Student: The target is the chemotaxis response regulator CheY from Alteromonadaceae: MDKLRPILVVDDVEAICTFICTVLQGNGYVHVDTAHDSAEVMSRVCRIDYQLILMDIKLPKVDGLELLSILHDEIPDAKIVMCSADTSEETVNLAYEIGAVGFLEKPVTPMSLLSLMERL

The starting binder is a 69-residue minibinder: MSRREEREERIPLFELIIFLFEMKAEELEKNGGEGDEELVEYFRRYAELTREDIEELEEIIEAEEAAAQ

This is the structural model for those sequences.
């Protein structure tokens, strides 16, 4: 991943967003934004062309997989990685079928996150 | 930079992450209200997960050194 291009972290729990941002910024990713719900996501993506969106499947009032589908259709150039505690084969396969390029098991660790960034 | 050098440079960064999250937990515990216990546990859990990652990195580095001999 390009360290100068923006990344969006989407999770309704602020502590999770803070952790992921801290790991990424400590590894030289200079522009990391956060969003806590779908309204913030849409506001962010209207203003900034993100290279990567890390998005929790469980979001308030909306299914993250539905939001993945919308974003994949509207901003197909952005890479979208789903984060979830549910790692069932059905859930993972559905995320990739919709257009996700990666999947992270929660809890996200520094090693799992940085290993993903190396693969993208 | 080699992959070994990248791994070795991660350890000080992960130690800083541990420090920051332990400080966040301590600050919240001292100044927080009712209902903040879950958030304190969350910060401490991420510090612990990061500590486990350091241990894993150290094992990988050790294995690489042994293989090179």
């Amino acid at each position: 991943m390009d360290k100068l291009r923006p990344i969006l972290v989407v999770d309704d729990v602020e502590a999770i967003c803070t952790f992921i941002c801290t790991v990424l910024q400590g590894n030289g990713y200079v522009h990391v934004d956060t969003a806590h719900d779908s309204a913030e996501v849409m506001s962010r993506v209207c203003r900034i062309d993100y290279q990567l969106i890390l998005m929790d499947i469980k979001l308030p009032k909306v299914d993250g997989l539905e939001l993945l589908s919308i974003l994949h259709d509207e901003i197909p150039d952005a890479k979208i990685v789903m984060c979830s505690a549910d790692t069932s084969e059905e859930t993972v396969n559905l995320a990739y079928e919709i257009g996700a390029v990666g999947f992270l098991e929660k809890p996200v660790t520094p090693m799992s996150l940085l290993s993903l960034m190396e693969r993208l | 930079m080699s992959r070994r050098e990248e791994r070795e440079e991660r350890i000080p960064l992960f130690e800083l992450i541990i420090f920051l999250f332990e400080m966040k937990a301590e600050e919240l515990e001292k100044n927080g209200g009712e209902g903040d216990e879950e958030l304190v546990e969350y910060f401490r859990r991420y510090a612990e997960l990061t500590r486990e990652d350091i241990e894993e990195l150290e094992e990988i580095i050790e294995a690489e050194e042994a293989a090179a001999q």

Where do they meet?

Tutor: Two binder helices cover a mostly hydrophobic patch. On the target, it includes Ala15, Phe19 and Val23 in one helix, Pro110, Met111 and Leu114 in another, and a loop around Pro107. All structures and outcomes here are computed rather than measured. Each mutant is compared with the parent, the best design so far.

Student: What does K24E do?

Tutor: Predicted affinity decreases. Lys24, in the binder's first helix, only grazes target Thr18, and the mutant has no reliable pose. The charge reversal may matter, but that faint contact does not explain the result.

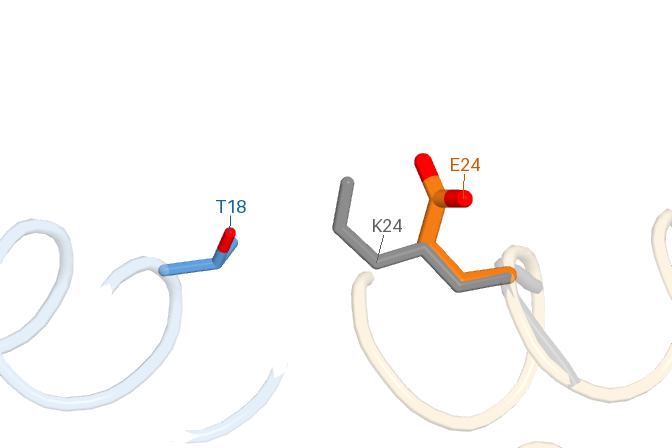
K24E near Thr18, overlaid on the parent's pose, with the old side chain gray, the new one orange and target residues blue. These views use one predicted model apiece and draw its polar contacts as dashes; a bond that most other predictions lack is treated as absent in the text.

Student: And R10V/L57M?

Tutor: The pair is inferior by the score. In the parent, Arg10 lies against target Leu114 and forms a salt bridge with Glu118, while Leu57, in the second helix, meets target Met111. The mutant cannot be placed with confidence. Valine cannot make that salt bridge, though either mutation could be responsible.

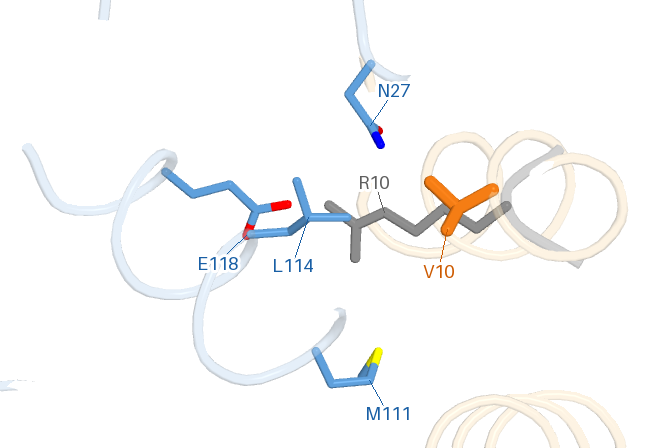
R10V overlaid on the parent's pose, with target Met111, Leu114 and Glu118.

Student: What about T50L?

Tutor: It is predicted to destabilize the complex. Binder Thr50 rests on target Pro110, and with leucine the pose becomes uncertain. The larger side chain may not fit there.

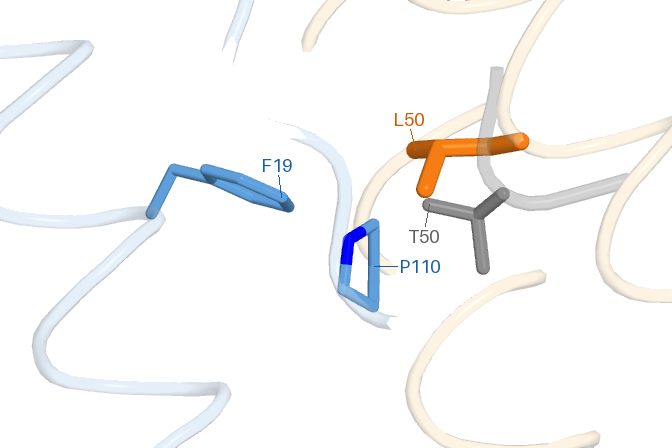
T50L beside target Phe19 and Pro110.

Student: How does F21Y/L49I fare?

Tutor: Predicted affinity falls. The parent's Phe21 touches target Thr18 and Phe19, and its Leu49 touches Pro107 and Thr109. One mutation adds a hydroxyl and the other moves a branch nearer the backbone, but no dependable pose emerges, and their effects cannot be separated.

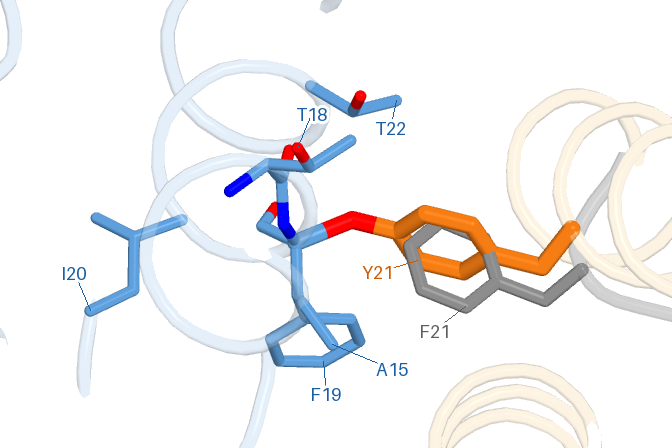
F21Y with target Ala15, Thr18, Phe19 and Thr22.

Student: What happens with F21A?

Tutor: Predicted affinity increases greatly. Ala21 gives up target Thr18 but keeps Phe19. Binder Leu20 and Lys24 now also reach Phe19, and Ile17 reaches target Pro110, although binder Asp53 loses its hydrogen bond to the Met111 backbone. I infer that the bulky ring keeps the helix from settling against the target. This mutant becomes the parent.

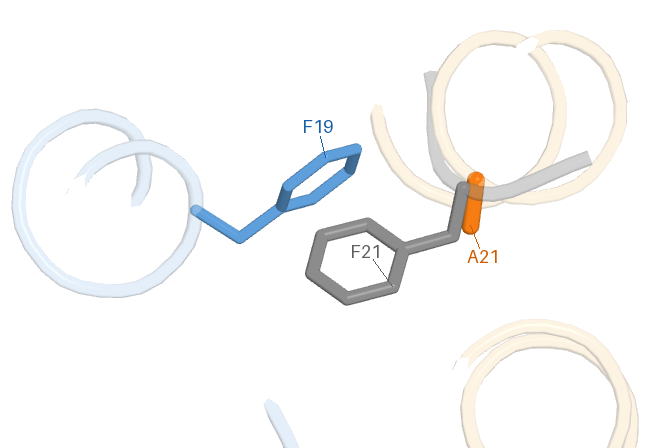
F21A at target Phe19, with the old binder overlaid on the new pose.

Student: What about E6I/L13V?

Tutor: Predicted affinity is essentially unchanged, so the parent stays. Binder Glu6 sits near the like-charged target Glu118, and Leu13 brushes target Val23 and Asn27. Neither replacement makes a lasting contact, which suggests that these positions are peripheral.

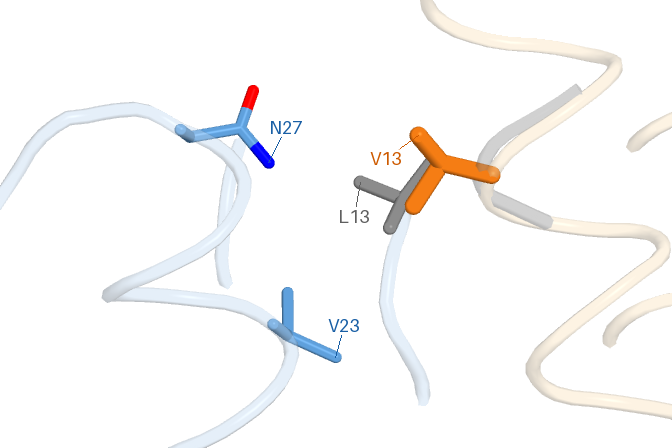
L13V near target Val23 and Asn27.

Student: And I17Y/A21L?

Tutor: It is far inferior by the score. The parent's Ile17 fits against target Thr22, Val23 and Pro110, and its Ala21 against Phe19. Enlarging both leaves no trustworthy pose. Crowding is plausible, but I cannot assign it to either position.

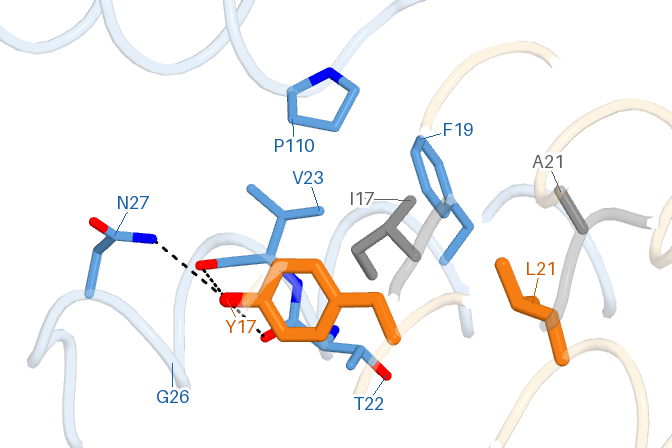
I17Y/A21L among target Phe19, Thr22, Val23 and Pro110.

Student: What does F43W do?

Tutor: Predicted affinity decreases. Like Phe43, tryptophan in the second helix contacts target Ala15, Ile16 and Phe19. Elsewhere, binder Ile17 trades Pro110 for Phe19, Lys24 leaves Phe19, and Leu39 leaves Ile16. The larger ring seems to disturb the surrounding fit.

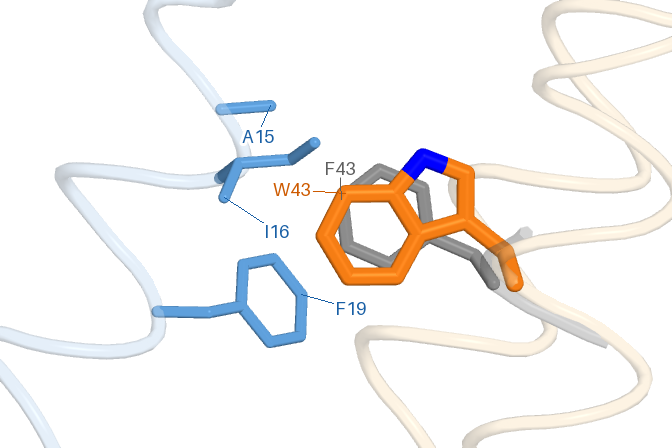
F43W against target Ala15, Ile16 and Phe19.

Student: And Y46T?

Tutor: It is predicted to destabilize the complex severely. Binder Tyr46 spans target Phe19 and the stretch from Pro107 to Pro110, whereas threonine only skims Pro107 and Val108. The aromatic ring probably fills a central space that a short side chain leaves empty.

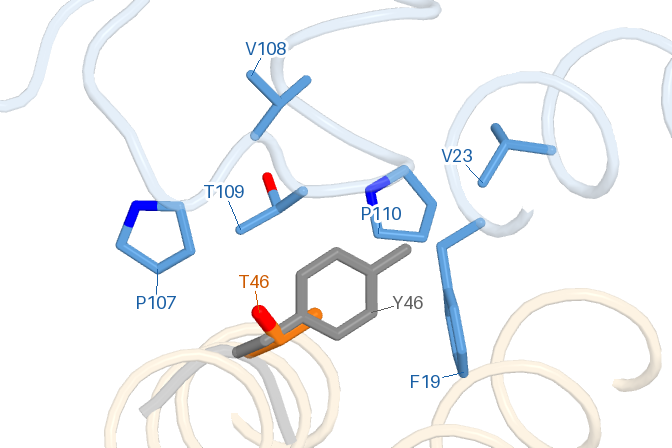
Y46T between target Phe19 and the Pro107 to Pro110 stretch.

Student: How about F14W?

Tutor: The score shows no real difference. Either ring, on the first helix, covers target Pro110, Met111 and Leu114. Binder Ile17 gains Phe19 while Lys24 loses it, and Glu6 moves clear of target Glu118. There appears to be room for tryptophan, but no net benefit.

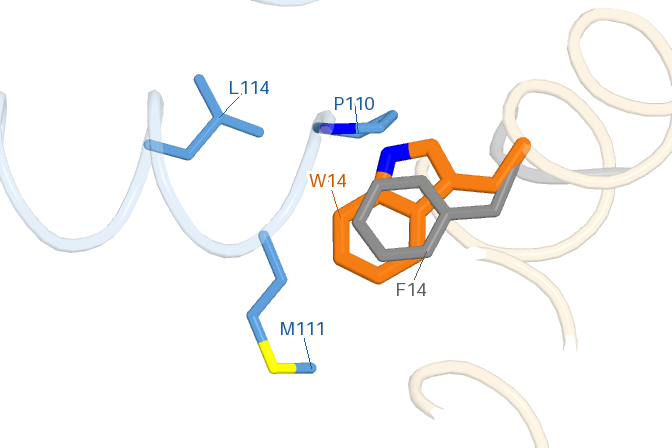
F14W against target Pro110, Met111 and Leu114.

Student: And F14W/R45M?

Tutor: Predicted affinity holds steady, and neither mutation is kept. Trp14 covers the same patch as Phe14, and binder Met45 touches target Pro107 as arginine does. Binder Ile17 gains Phe19, while Leu39 loses Ile16. The charge at position 45 looks dispensable.

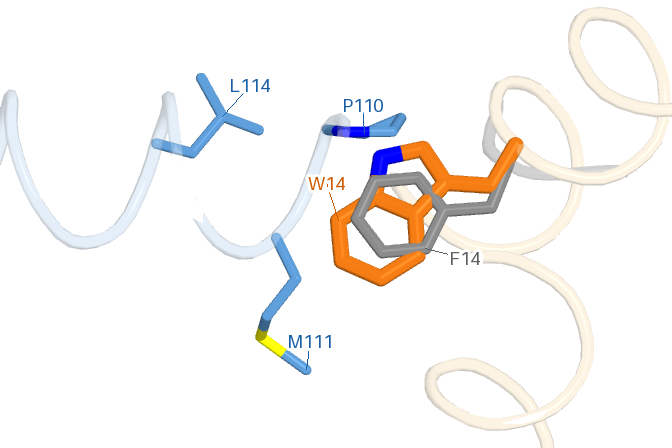
F14W in the double mutant, with target Pro110, Met111 and Leu114.

Student: What does I17V do?

Tutor: Predicted affinity rises, making this the new parent. Binder Ile17 presses on target Thr22, Val23 and Pro110, while valine, one carbon smaller, touches these and Phe19 only lightly. Isoleucine's shape may be awkward here, but the contacts alone do not explain the gain.

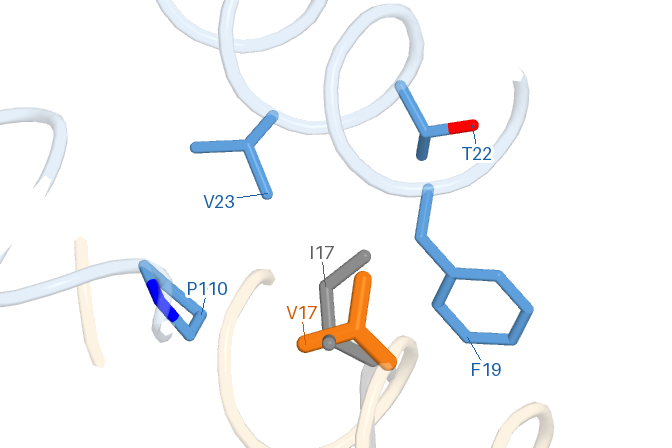
I17V among target Phe19, Thr22, Val23 and Pro110.

Student: What about L20I?

Tutor: It is inferior by the score. Both side chains meet target Phe19. Binder Leu13 and Val17 gain contact with target Thr22, but Leu39 and Phe43 lose Ile16. Branching near the backbone may shift the helices at the expense of that end of the site.

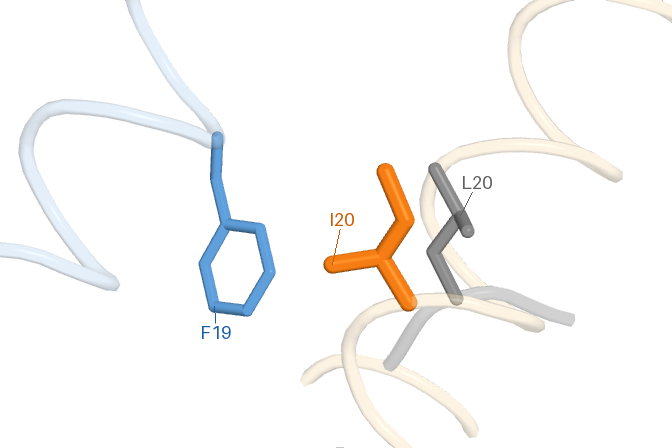
L20I beside target Phe19.

Student: And D53E?

Tutor: Predicted affinity stays about level. Binder Asp53 simply touches target Met111. The longer glutamate also reaches Thr109 and forms hydrogen bonds with it and the Met111 backbone, while binder Leu39 loses Ile16. Such bonds may do little more than replace bonds to water.

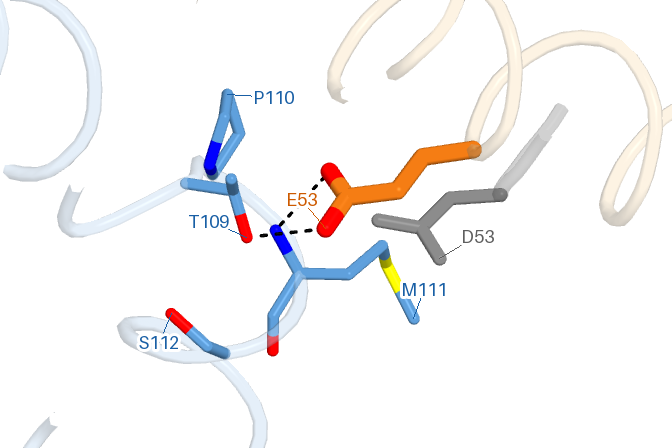
D53E near target Thr109 and Met111.

Student: What about D53H?

Tutor: It ties with the parent by the score. Histidine keeps aspartate's contact with target Met111 and adds Thr109. The position apparently accepts different polar side chains without needing a negative charge.

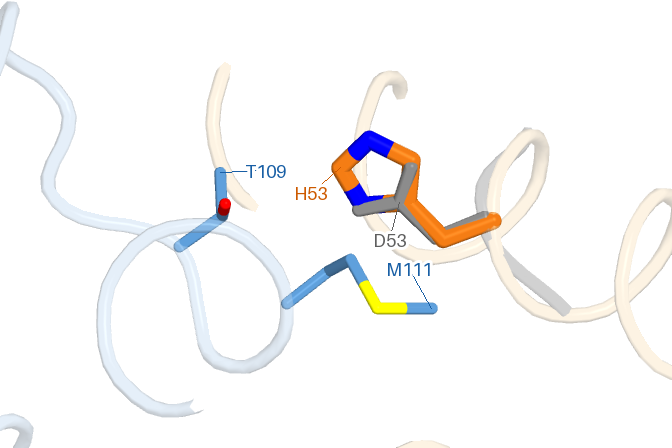
D53H beside target Thr109 and Met111.

Student: How does L49V fare?

Tutor: It is predicted to leave the complex about as stable, so leucine stays. The shorter binder side chain keeps target Thr109 but loses Pro107, a contact that seems to contribute little.

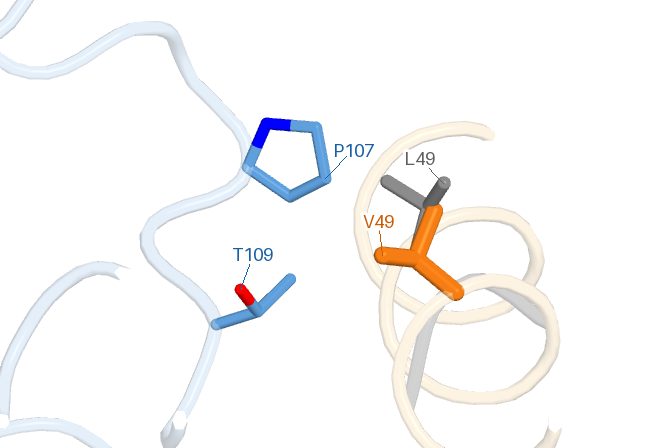
L49V near target Pro107 and Thr109.

Student: And E6I/V17L?

Tutor: It is superior by the score and is carried forward. Binder Leu17 sits firmly against target Phe19, Thr22, Val23 and Pro110, which valine only brushes. Ile6 makes no stable contact but removes the like charge near target Glu118. Since E6I with L13V changes little, leucine is the likelier contributor, though no mutant isolates it.

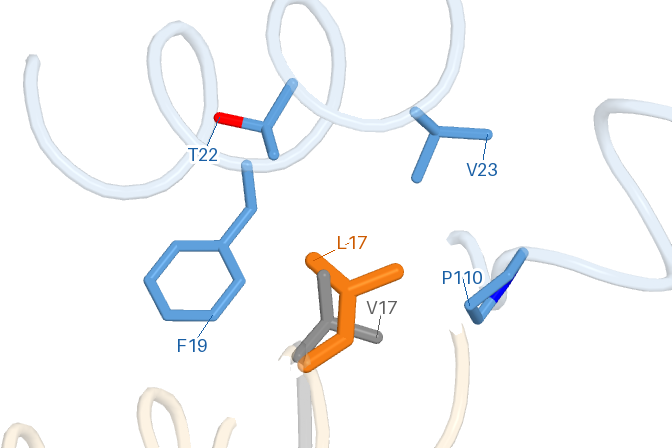
V17L among target Phe19, Thr22, Val23 and Pro110.

Student: Which design is best overall?

Tutor: That last mutant, which carries E6I/I17L/F21A relative to the start. Its predicted affinity is far higher than the starting binder's, and its interface is modelled with confidence.

Its sequence is: MSRREIREERIPLFELLIFLAEMKAEELEKNGGEGDEELVEYFRRYAELTREDIEELEEIIEAEEAAAQ

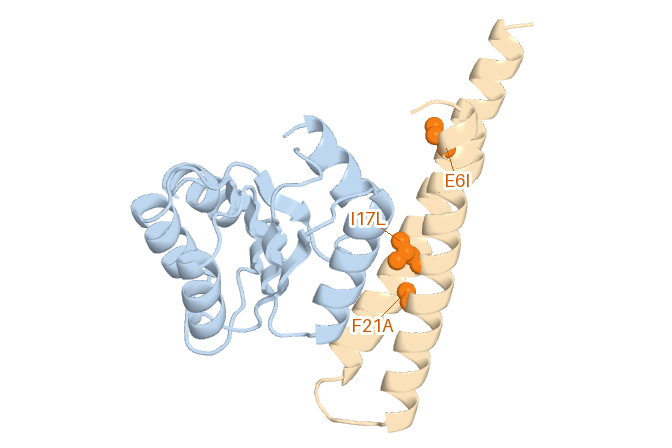
The final complex, with the target pale blue, the binder pale orange and side chains that differ from the start as orange spheres.

Student: So what does this target want from a binder?

Tutor: The predictions favor a close hydrophobic fit around target Phe19 and Pro110. On the binder, that means a small residue at 21, an aromatic tyrosine at 46, leucine at 20, phenylalanine at 43 and an aliphatic side chain at 17, with leucine there in the best design. Position 14 takes either phenylalanine or tryptophan. They also favor keeping Lys24, Thr50 and, less certainly, Arg10 with its salt bridge to target Glu118.

Binder positions 45, 49 and 53 tolerate the changes tried, and extra hydrogen bonds at 53 bring no predicted gain. The predictions argue against added bulk at 21, 43 or 50, enlarging 17 and 21 together, isoleucine at 20, glutamate at 24 and a short side chain at 46.